# Tuning a minibinder against an LpdD-like domain

The target is an LpdD-like chaperone-like domain-containing protein from Candidatus Verstraetearchaeota.

Target sequence: MANLIESGEGRHRVYLEAVSAGNDIVIYIGGGEKPHVGAISICTGRGRPFTISLPNHKDYLVSHRASQTIFNETGRSTVVIAGIHVDDASEDDIRKLLKNSEECVRSFLSSLKNPP

Starting binder: NEEEEEDEALLELAVAIMRIVLKHADPKEIKEFLKKLLEFFKEQMNPSSPALKEVVELFEEPINQ

All structures and effects on binding here are computed, and none has been tested experimentally.

## Step 1: I20V, H24K

These replacements in the binder's first helix are predicted to boost binding. The smaller V20 keeps the target's Y28 and I81 but loses V19. K24 rests against Y28 as histidine did, and its positive charge pairs with the target's E17, taking over a salt bridge from binder K23. Either replacement could explain the gain, and both enter the incumbent, the best design so far.

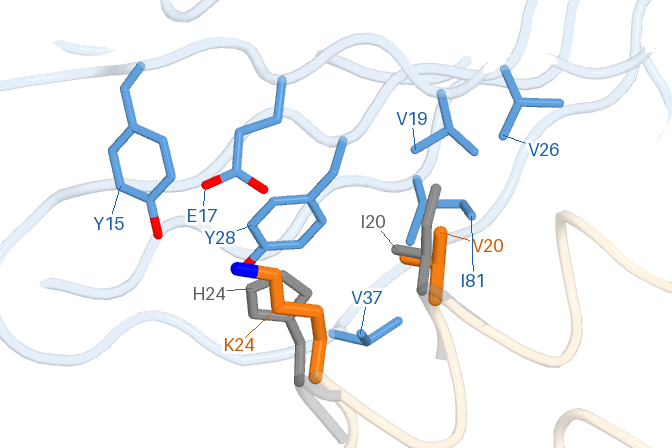
H24K and I20V beside target E17, V19, Y28 and I81, with old side chains gray, new ones orange and target residues blue. Throughout, dashed lines are the polar contacts of just the one model drawn; only those that persist from model to model count as bonds in the text.

## Step 2: L13A, I17V, K24P, E32M

This variant ranks far worse, and the model cannot place it reliably. Binder L13 and I17, both previously against the target's V79, shrink together. Proline removes the salt bridge to target E17 and may distort the helix. With several plausible causes, none can be singled out.

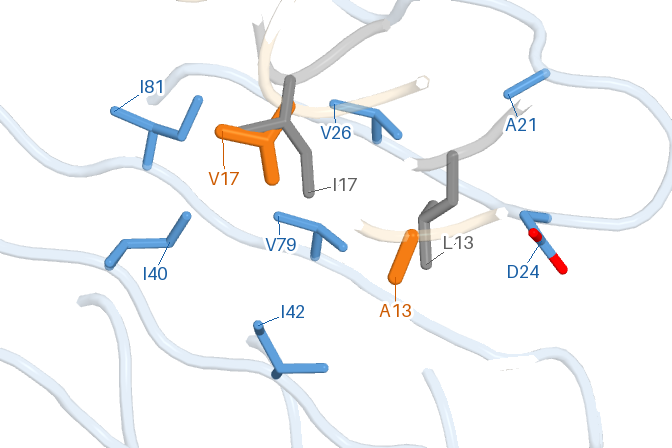
I17V and L13A near target D24, V26 and V79.

## Step 3: E32A, F33Y, L37I, F40K

The result is far less likely to bind, by the model, and has no dependable pose. In the incumbent's second helix, F33, L37 and F40 cover a greasy stretch of target strands including I40, I42, F50 and I52. A hydroxyl at 33 or a charge at 40 could be costly to bury there.

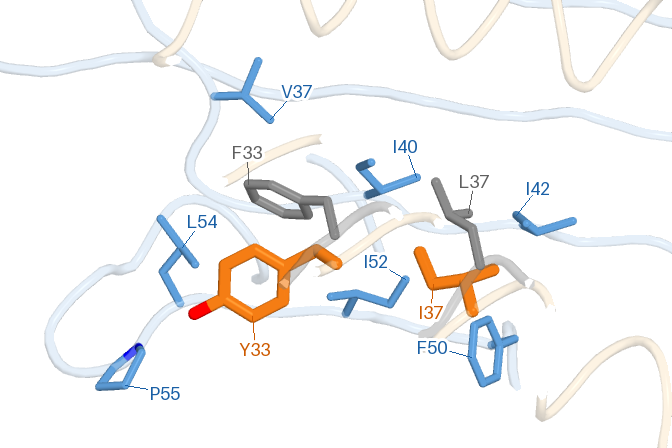
F33Y and L37I overlaid on the incumbent's pose, near target V37, I40 and I52.

## Step 4: A16F, F33Q

Together these are predicted to diminish binding sharply, leaving the binder's placement uncertain. Phenylalanine may crowd the spot where A16 meets the target's V26. Polar glutamine, meanwhile, seems a poor substitute for a ring lying across target V37, G38, I40, I52 and L54.

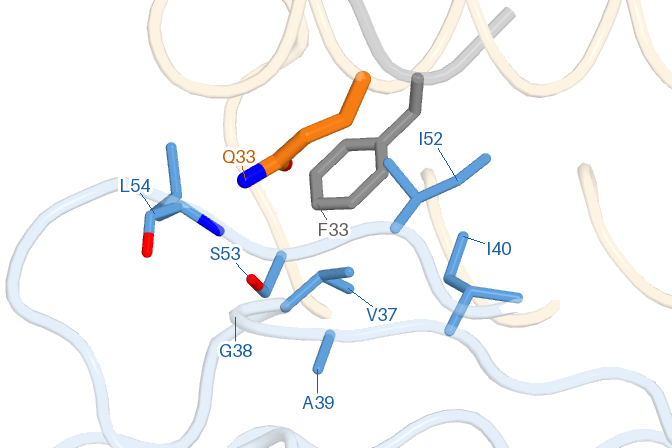
F33Q among target V37, G38, I40, I52 and L54.

## Step 5: A9G, A16E, E29A

The ranking is about the same, so the incumbent stays. Binder residue 9 still only grazes the target's D24. E16 trades target V26 for A21 in a loop, while A29 lets go of L54. Binder E12 gains a hydrogen bond to the backbone of target G22, so gains and losses may cancel.

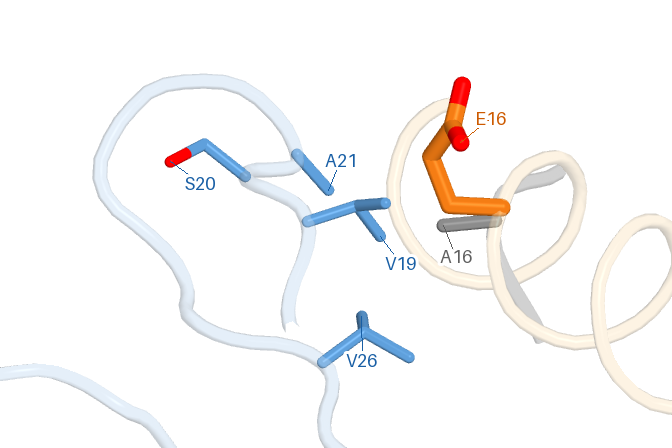
A16E beside target A21 and V26.

## Step 6: K24H, F40Y

Predicted binding is essentially unchanged, and neither replacement is kept. H24 stays on the target's Y28 and hydrogen-bonds to E17, while binder K23 resumes its salt bridge. Y40 covers target I42 and F50 as phenylalanine did. The new arrangement appears to do much the same job as the old.

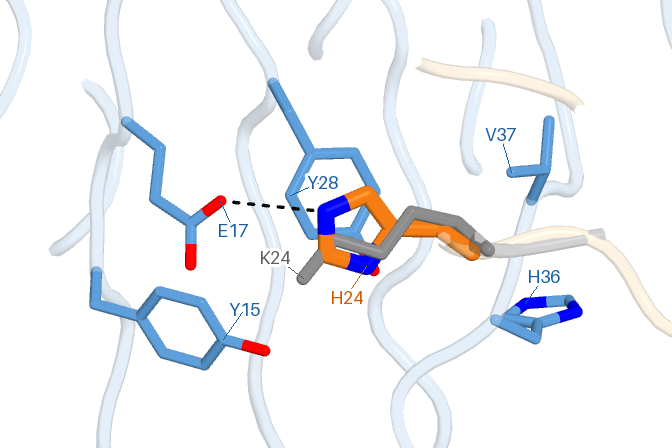
K24H beside target E17 and Y28.

## Step 7: L13A, L37M

This pair ranks far worse. Leucine 13 lay against the target's D24 and V79, whereas alanine just brushes D24. M37 retains target I40 and I52, though binder E29 slips off L54. The lost packing at 13 is the clearer suspect, but methionine could also fit less snugly.

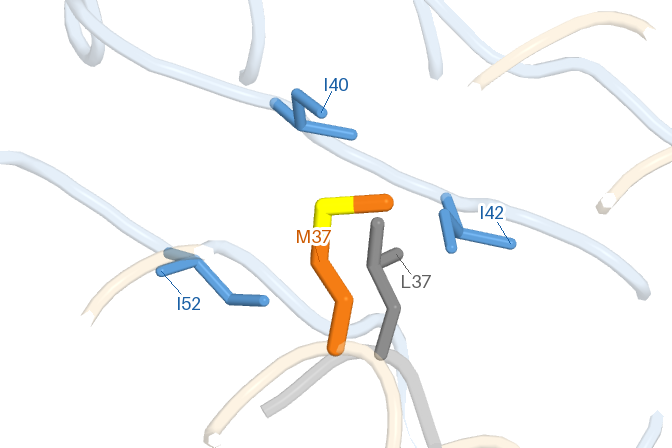
L37M beside target I40, I42 and I52.

## Step 8: K24L, E29Y

By the model, this design is less likely to bind. L24 still touches the target's Y28 but cannot pair with E17, and binder V20 loses Y28. Y29 keeps the contact with target L54. Leaving E17 without a polar partner is a plausible cost.

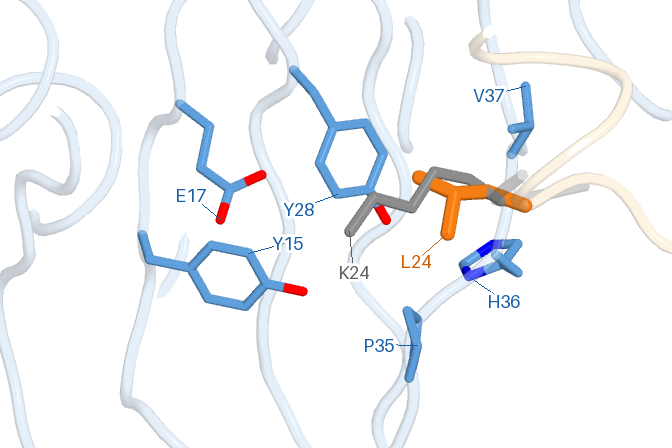
K24L near target E17 and Y28.

## Step 9: L37P, F40L

Predicted binding diminishes greatly, and no reliable pose emerges. Proline lacks the backbone hydrogen a helix needs, so it may disrupt the segment facing target I40 and I52. Leucine also removes the ring that met the target's I42 and F50.

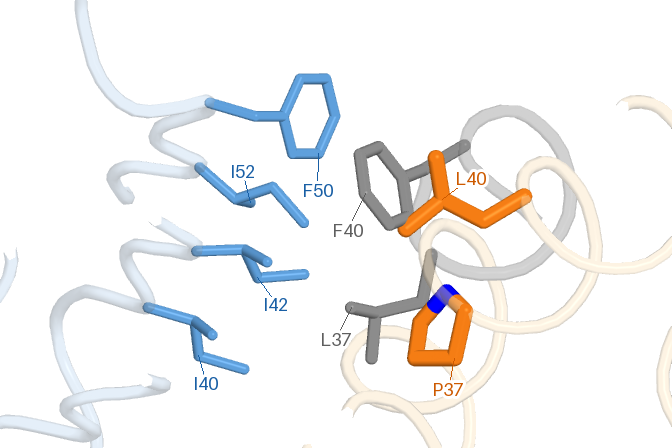
L37P and F40L overlaid on the incumbent's pose, near target I40, I42, F50 and I52.

## Step 10: I17A, E32F, V56I

This combination ranks better and becomes the incumbent. Binder E32 scarcely reached the target's L54, but phenylalanine lies against both I52 and L54, extending the nonpolar interface. That is a likely source of the gain, though it is not isolated. A17 gives up firm packing on target V79 for light touches with V26, V79 and I81. Residue 56, in the third helix, has no stable target contact before or after.

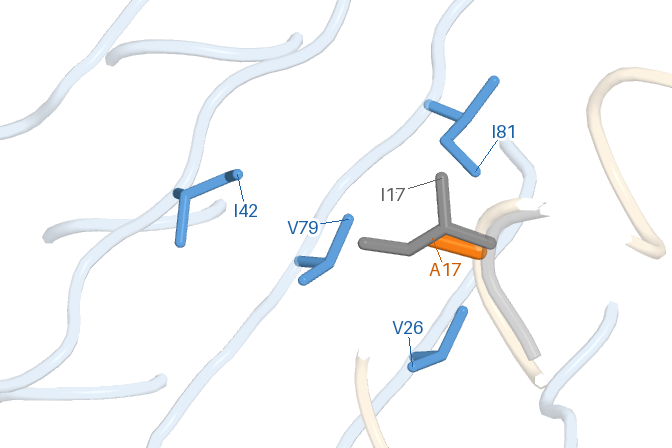
I17A facing target V26, V79 and I81.

## Step 11: E6R, E29Y, K36E, F40Y

These replacements are predicted to boost binding, and all are carried forward. Y40 keeps the target's I42 and F50 and adds a hydrogen bond to T44. Y29 and E36 retain target L54 and I52, respectively, while R6 makes no lasting contact. Binder A16 also gains target A21, and V20 recovers V19.

The hydrogen bond is a tempting explanation, but F40Y appeared without it in step 6, and E29Y was part of a setback in step 8. The credit belongs to the combination.

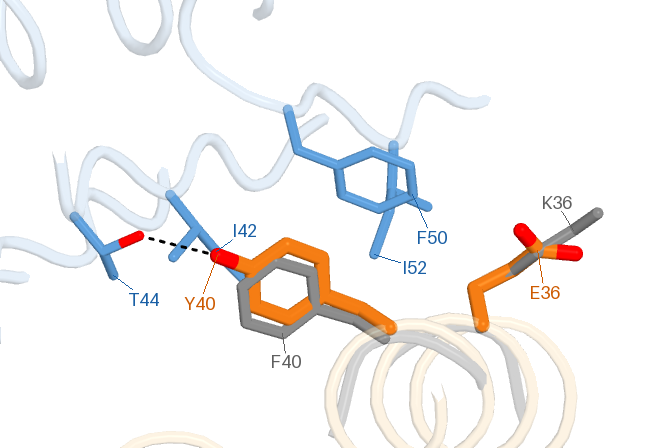
F40Y and K36E beside target I42, T44, F50 and I52.

## Step 12: A17Y, Y29L, F33D

The variant is far less likely to bind, by the model, which finds no convincing placement. Aspartate puts a charge where F33 covered the hydrophobic patch around target I40. Tyrosine may also be too large for position 17, and position 29 loses its ring beside target L54.

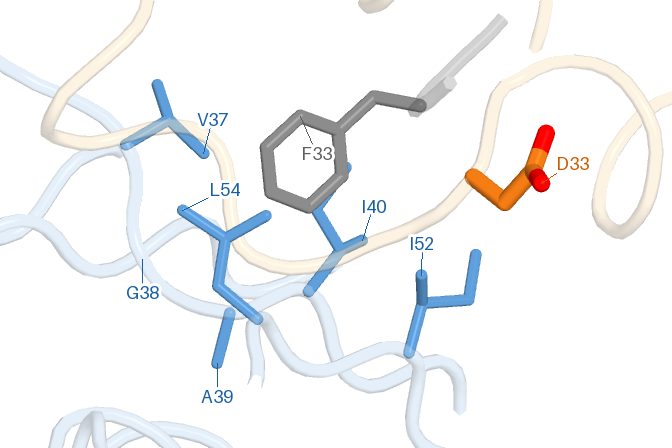
F33D overlaid on the incumbent's pose, among target V37, I40, I52 and L54.

## Step 13: L13F, E36Q

The design ranks worse. F13 spreads beyond the target's V79 to D24, V26, I42, S77 and T78, while Q36 keeps I52. However, binder E12 loses its hydrogen bond to target G22, and A16 leaves A21. The larger ring may nudge the first helix off that loop, so touching more residues need not mean fitting better.

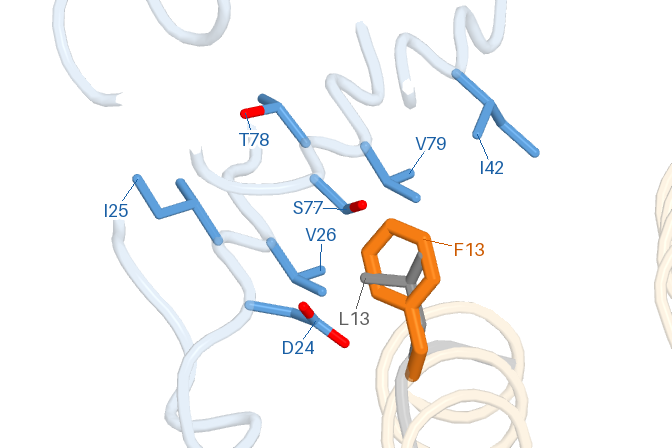
L13F among target D24, V26, I42, S77, T78 and V79.

## Step 14: L13S, A16V, F32M

This set is predicted to diminish binding. Small, polar S13 only skims the target's V79 and nearby residues. V16 keeps target V26 and exchanges A21 for V19 and S20. M32 holds target I52 but loses L54, and binder F33 loses G38. Thinner packing on both helices could explain the decline.

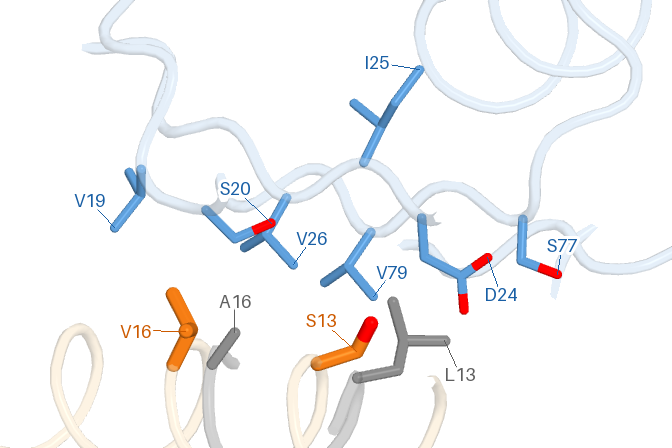
A16V and L13S near target V19, S20, V26 and V79.

## Step 15: Y29F, F33L, E36L

These replacements rank worse. F29 and L36 preserve their contacts with target L54 and I52. L33 keeps the target's V37 and I40 but no longer reaches G38, I52 or L54, and binder F32 loses I52. Being hydrophobic seems insufficient at 33, where the ring's breadth probably matters.

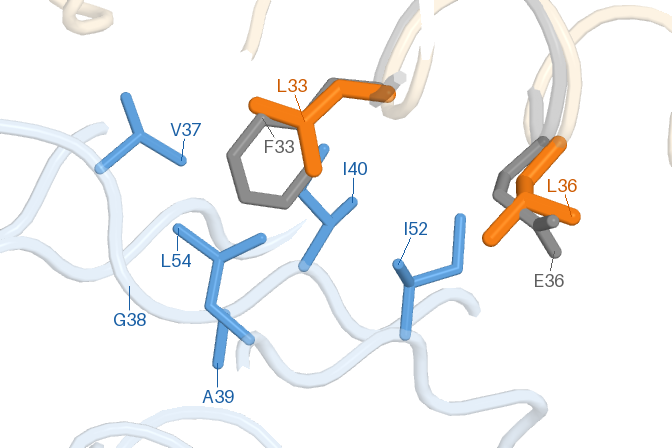
F33L and E36L near target V37, I40, I52 and L54.

## Step 16: E12I, A17Y, Y29K, L37N

The model makes this variant far less likely to bind and gives it no trustworthy pose. I12 lacks the side-chain oxygen that bonded to target G22, and Y17 again adds bulk near V79. K29 and N37 bring polar groups to the target's L54, I40 and I52. Any of these could contribute.

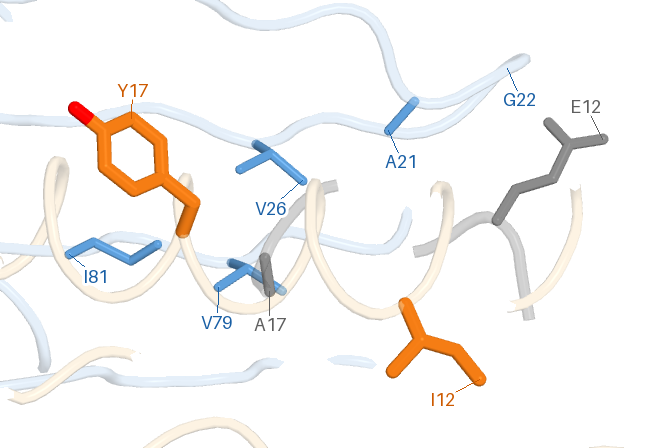
A17Y and E12I overlaid on the incumbent's pose, near target G22, V26, V79 and I81.

## Step 17: L13H, Y40L

This pair ranks far worse. Like phenylalanine, H13 touches a wider patch around the target's V79, while binder E12 and A16 lose target G22 and A21. L40 keeps target I42 and F50 but cannot hydrogen-bond to T44. Binder Q44 gains target F50, apparently too little compensation.

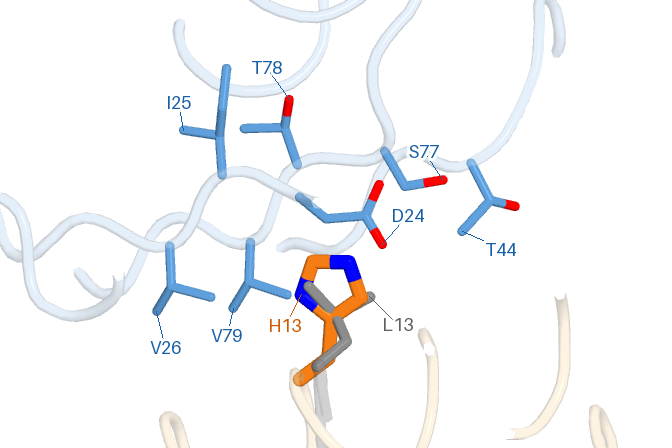
L13H among target D24, V26, S77, T78 and V79.

## What this target wants

The best design comes from step 11. It has a confidently modeled interface and ranks far better than the start, carrying E6R, I17A, I20V, H24K, E29Y, E32F, K36E, F40Y and V56I.

Final binder: NEEEERDEALLELAVAAMRVVLKKADPKYIKFFLKELLEYFKEQMNPSSPALKEVIELFEEPINQ

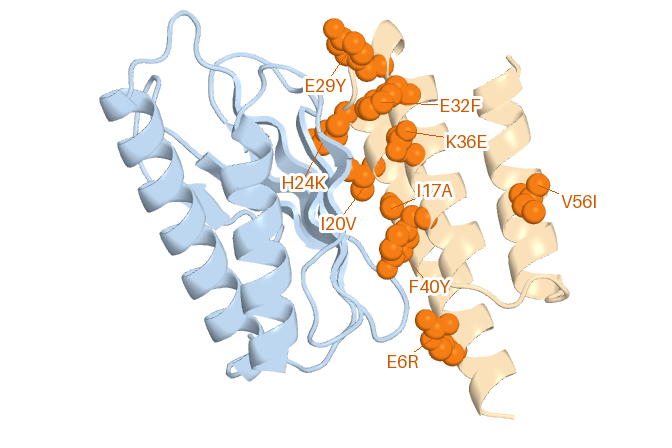
The final complex, with the target pale blue, the binder pale orange and side chains that differ from the start as orange spheres.

The predictions favor two helices laid over the target's hydrophobic strands, with polar contacts at the edges. Because replacements came in groups, each positional preference is an inference.

On the binder's first helix, they favor leucine at 13 against target V79, alanine at 16 and 17, and valine at 20 against target V19, Y28 and I81. Binder E12 bonds to the backbone of target G22, while position 24 suits a polar partner for target E17, such as lysine or histidine.

On the second helix, they favor F33 across target V37, I40, I52 and L54, with F32 and L37 alongside. Position 40 suits an aromatic ring against target I42 and F50, and tyrosine can also reach T44. Binder Y29 and E36 complete the contact with target L54 and I52.

The changes to avoid, by these predictions, are helix prolines, bulky rings at 16 or 17, polar residues at 37, loss of the ring at 40, and departures from L13 or F33, which always accompanied a worse ranking.